User: I have two chains and want to learn what makes a binder better against this target.
Target, DNA mismatch repair protein MutL from Aquifex aeolicus (possibly one domain of it): MKPTYEILGQMDETFILVKDSEYLYFVDQHLLEERINYEKLKDENLACRISVKAGQKLSEEKIRELIKTWRNLENPHVCPHGRPIYYKIPLREIYEKVGRNY
Starting binder, a nanobody: QVQLVEYGGGSVQAGGYLRLSCVASGSLSSIIAIGWYRQAPGKERELVASIFFFGSTNYADSVKGRFTISRDNAKNTVYLQMNSLKPEDTAVYYCAALPVSRLSKLYWGQGTQVTVSS

Predicted structure:
């Protein structure tokens, strides 16, 4: 993710949306916190159990903390169980899908 | 899956106004973008306005300053306020959604007719 980014908020009480100049990132809030907690605890089952779940509304402060930590992870790509923490889409593709000509 | 229904079409005189509504059967929070499109007889469907989940909006040059897109998440509804209508705005207006679960394809409503008389 580029150094300049904007946190857009939470979508579907499941994803944290972040964008930079090129991409829109969908960060799974559960999988991200699971990775964070795994790095502290080294226990996959406990990390999963104590992490926020899909369907939970997050405070603005919690979102900011999660994304700040995400940017500093050595492994920001997969949860402890091997699932992708995020996916990204080029902003240009989203604009093209809706038919924007800019 | 998202189902969309358009409301608010009708006939008006040039210089008049209409407000279109696009009502979604599911939550708008699962949709990354919604657009209003129009198709006049014998012409290709064109994007008129779009609104993203995060509030960013975009307009075709032909409608800038006259049309406004907005959303009301509590009502699962996206609006197109059309002011200063011209006969060339006559078309079938469609809303379409790009859901987060399928970013490759738009899901279309059935359309609503707008007719602007000179």
């Amino acid at each position: 993710m580029k150094p300049t980014y904007e946190i857009l908020g939470q979508m579907d009480e499941t994803f944290i949306l972040v964008k930079d100049s090129e991409y829109l990132y969908f960060v799974d809030q559960h999988l991200l916190e699971e990775r964070i907690n795994y790095e502290k605890l080294k226990d996959e089952n406990l990390a999963c159990r104590i992490s926020v779940k899909a369907g939970q509304k997050l405070s603005e402060e919690k979102i900011r903390e999660l994304i700040k930590t995400w940017r500093n992870l050595e492994n920001p790509h997969v949860c402890p169980h091997g699932r992708p923490i995020y996916y990204k889409i080029p902003l240009r593709e989203i604009y093209e899908k809706v038919g924007r000509n800019y | 899956q998202v189902q969309l229904v358009e409301y608010g079409g009708g006939s008006v005189q040039a210089g008049g106004y209409l407000r279109l509504s696009c009502v979604a059967s599911g939550s708008l929070s699962s949709i990354i973008a919604i657009g209003w499109y129009r198709q006049a007889p014998g012409k290709e469907r064109e994007l008129v306005a779009s609104i993203f989940f995060f509030g960013s909006t975009n307009y075709a040059d032909s409608v800038k300053g006259r049309f406004t897109i907005s959303r009301d998440n509590a009502k699962n509804t996206v609006y197109l306020q059309m002011n200063s209508l011209k006969p060339e705005d006559t078309a079938v207006y469609y809303c379409a959604a790009l859901p987060v679960s399928r970013l490759s394809k738009l899901y279309w409503g059935q359309g609503t007719q707008v007719t602007v008389s000179s």
Where do they meet?

Advisor: Both chains are numbered sequentially. Every structure and every binding effect discussed here is a computer prediction, not a laboratory measurement.

The modelled site on the target combines a greasy patch (Leu8, Met11, Leu17, Leu24, Phe26, Ile89, Leu91, Ile94) with a more polar, charged edge (Lys97, Val98, Gly99, Arg100). On the binder, Ile32 in CDR1 packs against target Met11, Leu24 and Phe26. In CDR2, Phe52 covers Ile94, Tyr95 and Arg100, Phe53 meets Met11 and Leu17, and Phe54 meets Leu8. In CDR3, Leu98 lies on Lys97, Val100 on Met11 and Phe26, and Leu103 on Ile89. Framework Tyr37 hydrogen-bonds to the backbone of Val98.

Each mutant is compared with the best design so far. If it ranks higher, all its edits are carried forward; if not, all are dropped.

User: Take p.Ile32Leu, p.Phe52Leu and p.Arg102Asn together. What happens?

Advisor: This mutant underperforms in silico. Ile32 and Phe52 both sit on greasy target surface, while Arg102 in CDR3 has no steady contact. The model cannot place the mutant reliably, so its new contacts are unreadable. Leucine is still greasy, and the old contacts alone don't explain the drop.

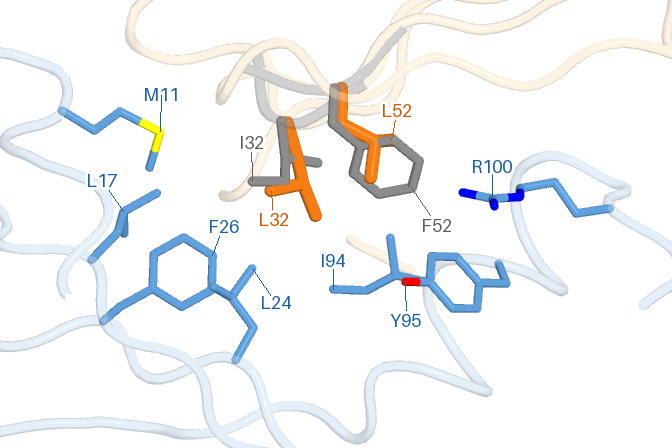
Close-up of p.Ile32Leu and p.Phe52Leu, old side chains gray and new ones orange, with target residues including Leu24, Phe26, Tyr95 and Arg100 in blue. Each close-up shows one of several predicted models, with close polar atoms joined by dashes; the description keeps to bonds found in a majority of the models.

User: And p.Leu103Phe with p.Ser104Gly, both in CDR3?

Advisor: Predicted affinity falls. Leu103 had packed on target Ile89, and Ser104 only grazed Lys97; no trustworthy arrangement replaces them. Glycine may make the loop too flexible, though the two edits can't be separated.

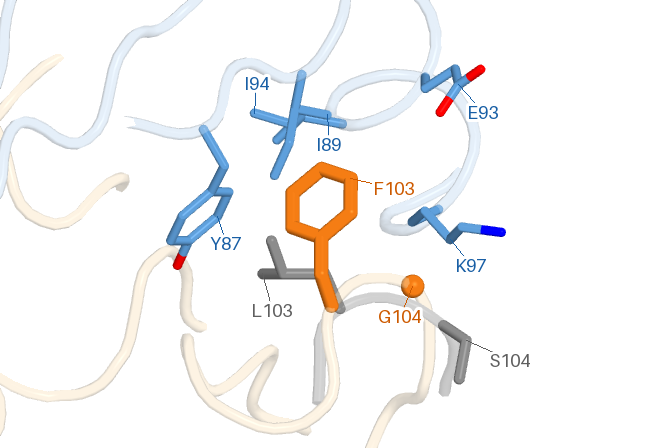
Close-up of p.Leu103Phe and p.Ser104Gly near target residues Ile89, Glu93 and Lys97.

User: What about p.Ile32Val plus p.Ser56Leu?

Advisor: It is expected to be a weaker binder. Ile32 fills the space by target Met11, Leu24 and Phe26, and Ser56 in CDR2 sits at the fringe of Arg100. The mutant's pose is too uncertain to read. Valine is smaller than isoleucine, so it may fill that greasy pocket less well.

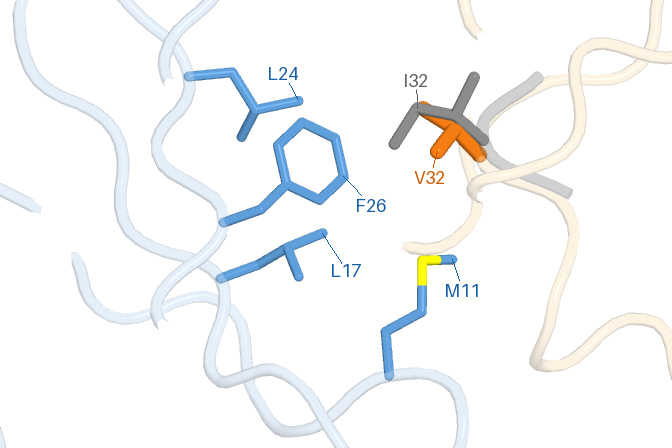
Close-up of p.Ile32Val beside target residues Met11, Leu17, Leu24 and Phe26.

User: Next, p.Phe52Leu, p.Ser56Asp and p.Leu103Tyr.

Advisor: This one outperforms the best design so far in silico, so all three edits are kept. Leu52 still covers target Tyr95 and Arg100 but gives up Ile94. Asp56 forms a salt bridge with Arg100, and its backbone hydrogen-bonds there too. Tyr103 trades Ile89 for a light touch on Lys97. Elsewhere, Ser50 gains a hydrogen bond to Arg100. The likeliest help is the negative charge of Asp56 facing the positive Arg100, but the edits arrive together.

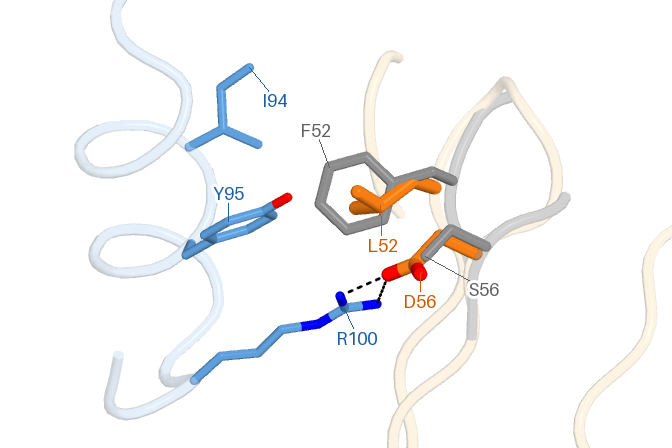
Close-up of p.Phe52Leu and p.Ser56Asp with target residues Ile94, Tyr95 and Arg100.

User: On that new best, p.Leu52Gln and p.Phe54Met?

Advisor: The calculation strongly disfavors it. Leu52 had packed on target Tyr95 and Arg100, and Phe54 on Leu8 and Lys19; the model no longer settles on a dependable pose. Polar glutamine probably suits the greasy contact at 52 poorly.

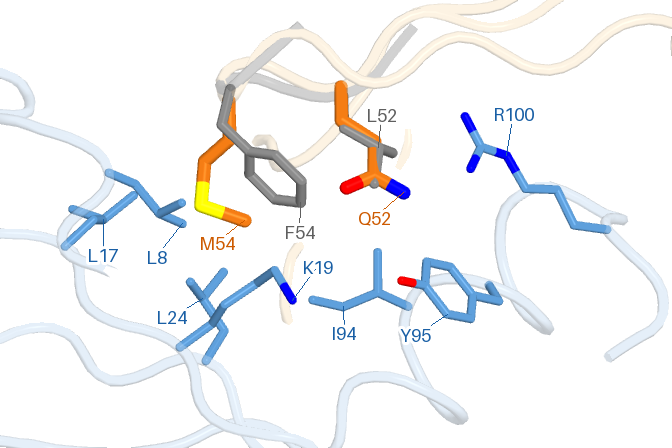
Close-up of p.Leu52Gln and p.Phe54Met around target residues Leu8, Lys19, Tyr95 and Arg100.

User: Then p.Ile31Val with p.Arg102Pro?

Advisor: Predicted affinity falls sharply. Ile31 in CDR1 merely brushes target Met11, whereas the backbone of Arg102 hydrogen-bonds to Lys97. Where the mutant would sit is unclear. Proline is rigid, which may disturb the CDR3 loop.

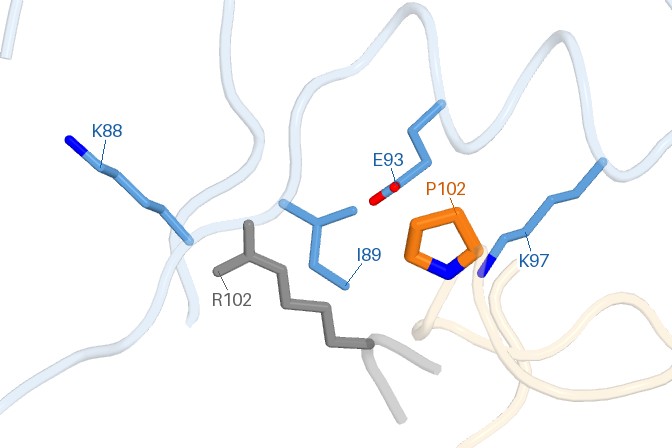
Close-up of p.Arg102Pro near target residues Lys88, Ile89, Glu93 and Lys97.

User: Consider p.Ser30Tyr, p.Asn58Asp and p.Lys105Val.

Advisor: The mutant is predicted to destabilize the complex badly. Before the edits, Ser30 grazes target Met11, Asn58 packs on Arg100, and Lys105 has no steady contact. With no reliable pose afterwards, the contacts don't show which edit does the harm.

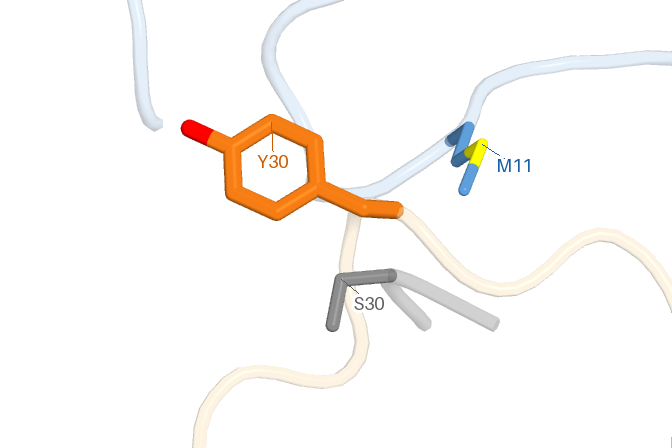
Close-up of p.Ser30Tyr beside target residue Met11.

User: How about p.Ile32Trp and p.Leu106Gln?

Advisor: It is expected to be a much weaker binder. In the best design so far, Ile32 packs on target Leu24 and Leu106 skims Lys97. The prediction for the mutant is too unsure to supply replacements. Tryptophan is greasy but much larger, so it may not fit at 32.

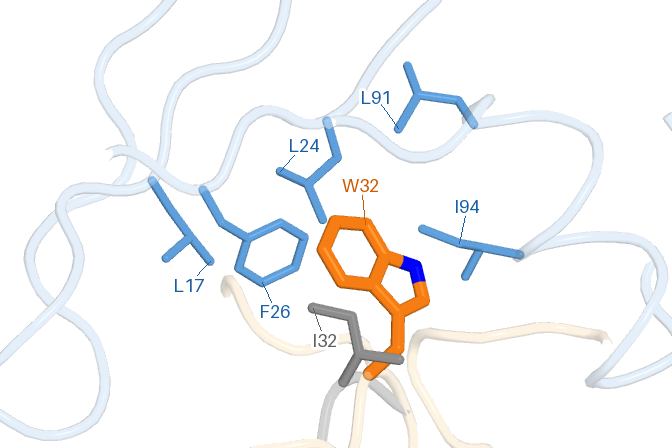
Close-up of p.Ile32Trp among target residues Leu24, Phe26, Leu91 and Ile94.

User: And p.Phe54Met again, now with p.Leu106Ala?

Advisor: This pairing also underperforms by a wide margin in silico. Phe54 packs on target Leu8 and Lys19, and Leu106 lightly meets Lys97; neither contact can be traced with confidence afterwards. Methionine lacks the aromatic ring, which may matter at 54.

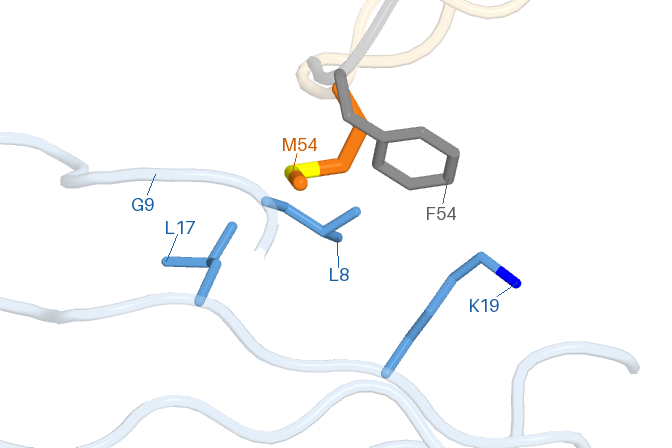
Close-up of p.Phe54Met near target residues Leu8, Gly9, Leu17 and Lys19.

User: Try p.Ser30Tyr, p.Ile32Leu and p.Phe53Met.

Advisor: The calculation favors this mutant, and it becomes the best design so far. Tyr30 hydrogen-bonds to and packs on target Asp12, where Ser30 only grazed Met11. Leu32 shifts from Leu24 to Ile89 and Ile94. Met53 keeps Leu17 but drops Met11, while unchanged Phe54 gains Leu91. In CDR3, Val100 loses Met11 and the Arg102 backbone loses its bond to Lys97. Tyrosine's larger, polar-tipped ring plausibly helps at 30, but no single edit can claim the gain.

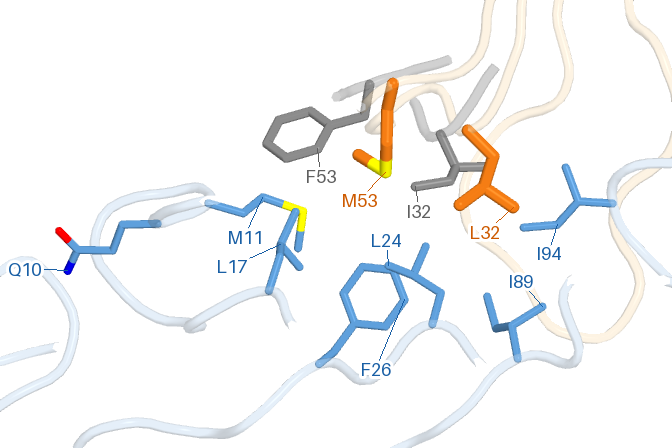
Close-up of p.Ile32Leu and p.Phe53Met with target residues Met11, Leu17, Ile89 and Ile94.

User: From there, p.Ser50Gly, p.Leu52Ser and p.Leu106Lys?

Advisor: Predicted affinity drops steeply. Ser50 had bonded to target Arg100 through both backbone and side chain, Leu52 had packed on Tyr95 and Arg100, and Leu106 had touched Lys97 and Val98. The mutant has no pose worth reading. Glycine has no side chain to bond with Arg100, a probable part of the loss.

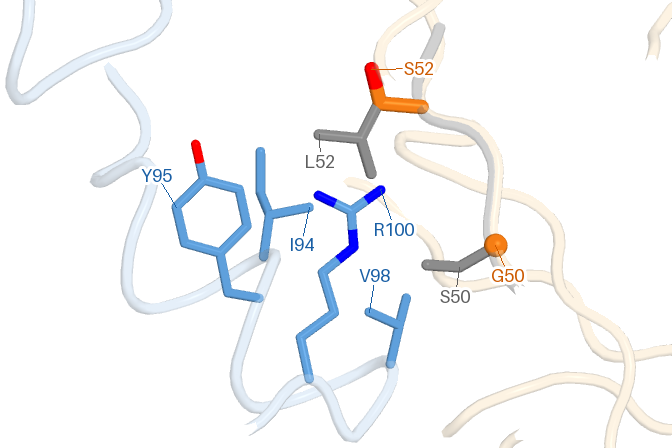
Close-up of p.Leu52Ser and p.Ser50Gly near target residues Ile94, Tyr95, Val98 and Arg100.

User: What about p.Asn58Asp with p.Arg102Asn?

Advisor: This mutant is expected to be a stronger binder, so both edits are carried forward. Asp58 packs on target Arg100 as Asn58 did, and residue 102 has no steady contact before or after. Around them, Tyr37 gains packing on Val98, and Leu106 now packs on Lys97 and Val98; Ser50 keeps its side-chain bond to Arg100 but loses the backbone one. A negative charge near Arg100 may help, although no salt bridge from Asp58 appears.

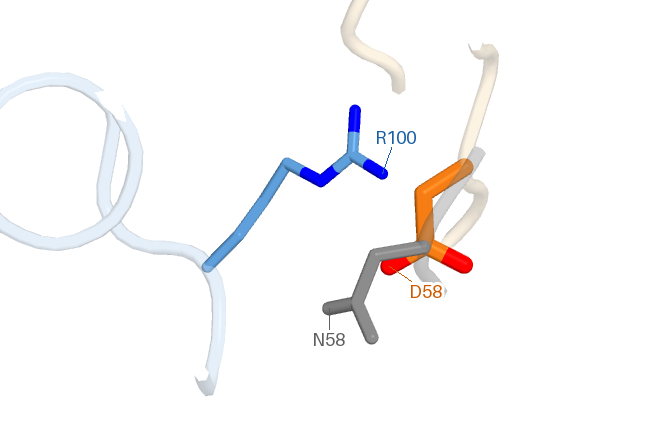
Close-up of p.Asn58Asp beside target residue Arg100.

User: Now p.Ile34Leu, p.Phe54Val and p.Asp56Val.

Advisor: The calculation disfavors it heavily. Val54 keeps target Leu8 and Leu24 but loses Lys19 and Leu91. Val56 only skims Arg100, giving up the salt bridge and backbone bond of Asp56. Asp58 picks up a salt bridge with Arg100, evidently not enough to compensate. Residue 34 never touches the target steadily. Valine is both smaller than phenylalanine and uncharged, so it plausibly costs something at either site.

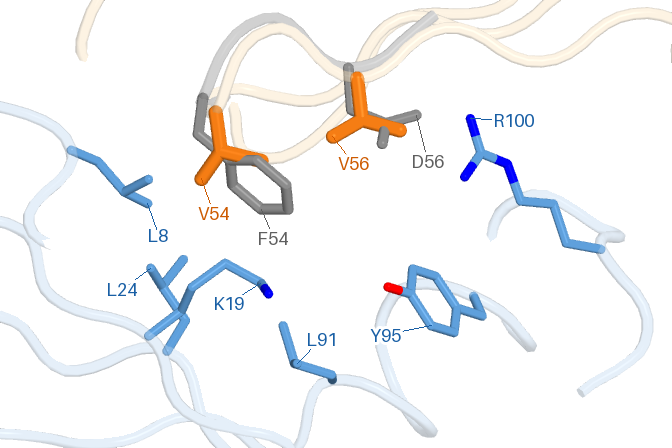
Close-up of p.Phe54Val and p.Asp56Val with target residues Leu8, Lys19, Leu91 and Arg100.

User: And p.Ser50Ala, p.Asp56Gln and p.Leu106Glu?

Advisor: It is predicted to destabilize the complex strongly. Ser50 and Asp56 both hold target Arg100, and Leu106 packs on Lys97 and Val98; the model finds no convincing substitute for these contacts. Glutamine is polar but has no charge to pair with Arg100, a likely contributor.

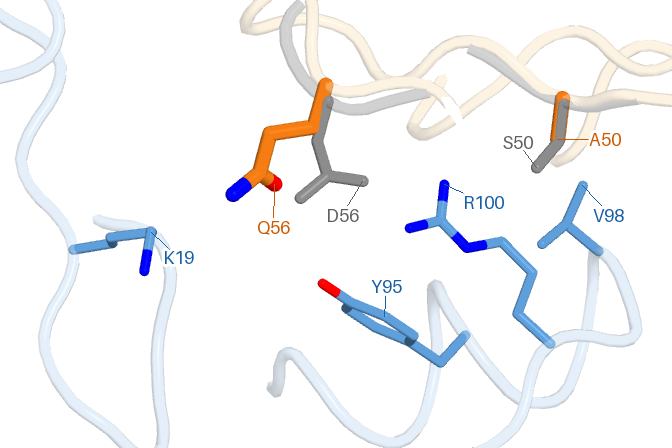
Close-up of p.Asp56Gln and p.Ser50Ala near target residues Lys19, Tyr95, Val98 and Arg100.

User: Does p.Asp56Ser with p.Pro99Arg and p.Asn102Arg do any better?

Advisor: No, it underperforms the best design so far in silico. Ser56 still hydrogen-bonds to target Arg100 through backbone and side chain, but the salt bridge is gone. Residues 99 and 102 make no steady contact in either version. Tyr103 also loses Ile89 and Glu93. The missing charge at 56 is a reasonable suspect.

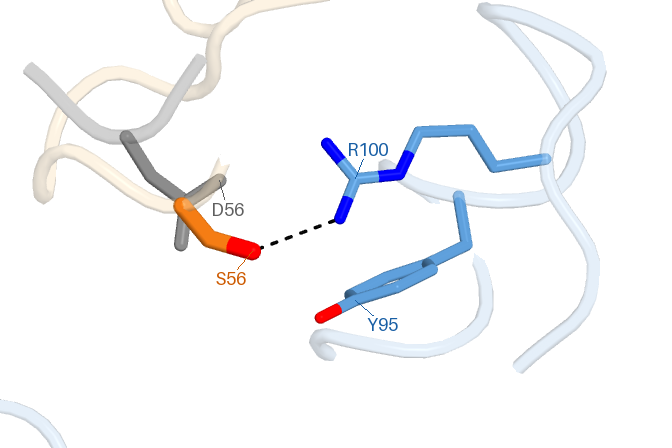
Close-up of p.Asp56Ser with target residues Tyr95 and Arg100.

User: Next, p.Leu32Arg, p.Leu98Ile and p.Tyr103Ile.

Advisor: Predicted affinity falls by a large amount, and the binder moves to a different place on the target. Leu32 had packed on Ile89 and Ile94; Arg32 instead meets Asn37 and Ile50, close to the like-charged Lys40. Ile98 now lies on Leu41 and Ile103 on Glu65. A charged arginine probably cannot replace leucine on the original greasy surface.

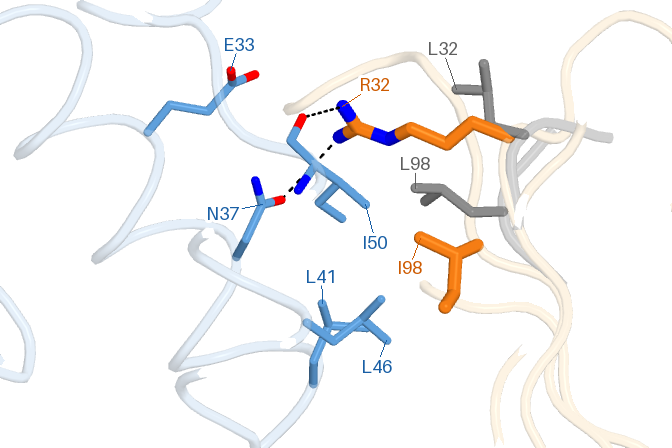
Close-up of p.Leu32Arg and p.Leu98Ile in the new pose, with target residues Asn37, Leu41 and Ile50.

User: How do p.Asp56Ala, p.Asp58Asn and p.Tyr103Lys fare?

Advisor: This is expected to be a far weaker binder. Ala56 loses all steady contact with target Arg100, while Asn58 still packs there. Lys103 abandons Ile89 and Glu93. Ser50 also loses its bond to Arg100. Alanine is uncharged and tiny, so it likely leaves Arg100 poorly held.

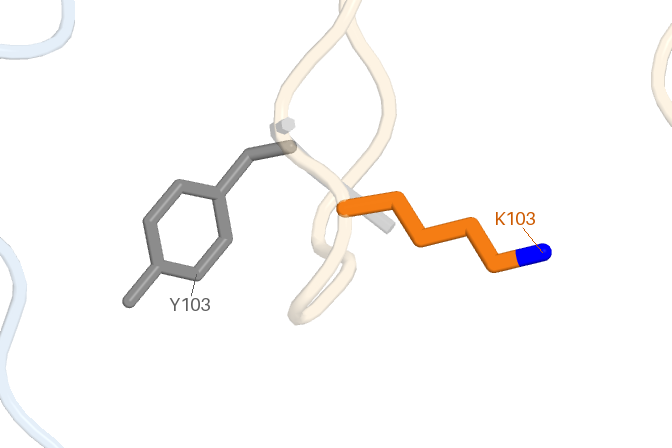
Close-up of p.Tyr103Lys, with no target residue near enough to be drawn.

User: And p.Leu32Ser with p.Thr57Ser?

Advisor: The calculation comes out strongly against it. Leu32 packs on target Ile89 and Ile94, while Thr57 barely reaches Arg100. The mutant can't be positioned confidently. Serine is small and polar, a probable mismatch for the greasy contact at 32.

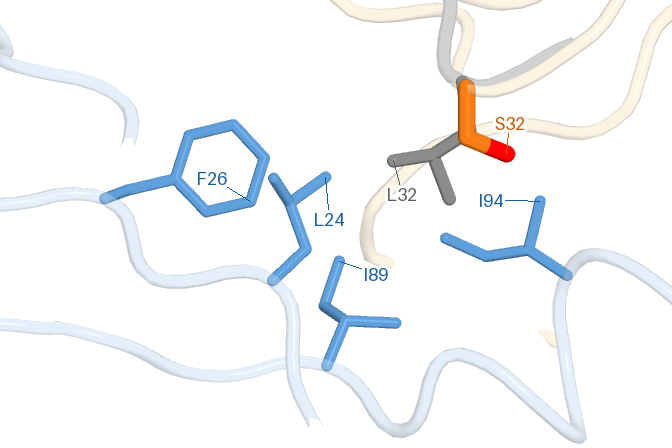
Close-up of p.Leu32Ser near target residues Leu24, Phe26, Ile89 and Ile94.

User: Finally, p.Leu32Tyr, p.Ile34Leu and p.Leu98Ser?

Advisor: The mutant underperforms severely in silico, again with the binder relocated. Tyr32 packs on target Pro84, Tyr86 and Tyr87 and hydrogen-bonds to the backbone of Tyr86, while Ser98 scarcely meets Pro84, having lost Ile94 and Lys97. Residue 34 stays without steady contact. Tyrosine's bulk may not suit the original site at 32.

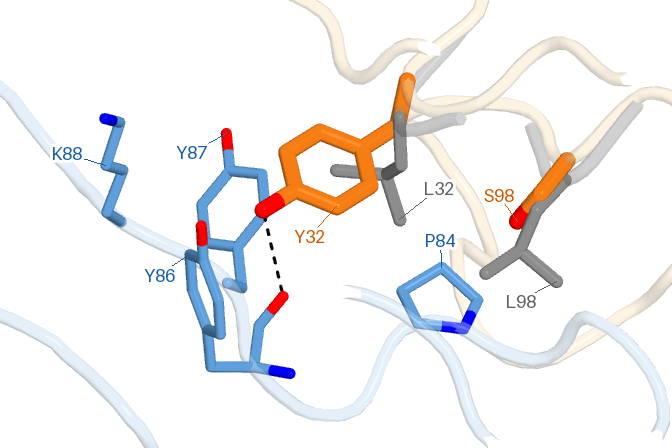
Close-up of p.Leu32Tyr and p.Leu98Ser in the new pose, with target residues Pro84, Tyr86 and Tyr87.

User: So which design ends up best overall?

Advisor: The one carrying p.Ser30Tyr, p.Ile32Leu, p.Phe52Leu, p.Phe53Met, p.Ser56Asp, p.Asn58Asp, p.Arg102Asn and p.Leu103Tyr. It is predicted to be a far stronger binder than the start, with moderate confidence in its interface.
Best design: QVQLVEYGGGSVQAGGYLRLSCVASGSLSYILAIGWYRQAPGKERELVASILMFGDTDYADSVKGRFTISRDNAKNTVYLQMNSLKPEDTAVYYCAALPVSNYSKLYWGQGTQVTVSS

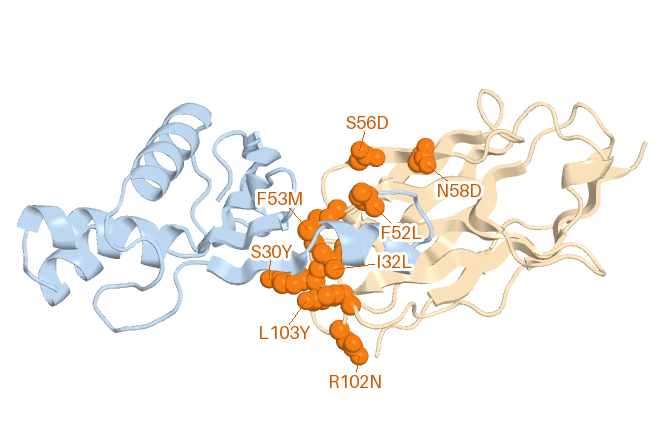
The whole final complex, target pale blue and binder pale orange, with the side chains that differ from the start as orange spheres.

User: What does this target want from a binder?

Advisor: The predictions favor two anchors. The first is a greasy one. Position 32 does best with a mid-sized aliphatic residue: leucine belongs to the best design, though it also appears in a losing mutant, while valine, tryptophan, arginine, serine and tyrosine all appear only in losing ones. Position 54 favors phenylalanine over methionine or valine, and position 52 favors leucine over glutamine or serine. Met53 fits beside target Met11, Leu17 and Phe26.

The second anchor is target Arg100. Aspartate at 56 is the best-supported choice, since leucine, valine, glutamine, serine and alanine all accompany losses. Ser50 supports it with a hydrogen bond, and glycine or alanine there is best avoided. Asp58 is plausible but less certain.

Around these, Tyr30 reaches target Asp12, Tyr103 covers Ile89 and Glu93, and Leu98 and Leu106 pack along the Lys97 edge. Polar or charged replacements at 106 fare badly, as does alanine. Proline at 102 is also worth avoiding.

Nearly every lesson keeps a doubt, because the edits always came in groups: a residue seen only in losing mutants is suspect, not proven harmful.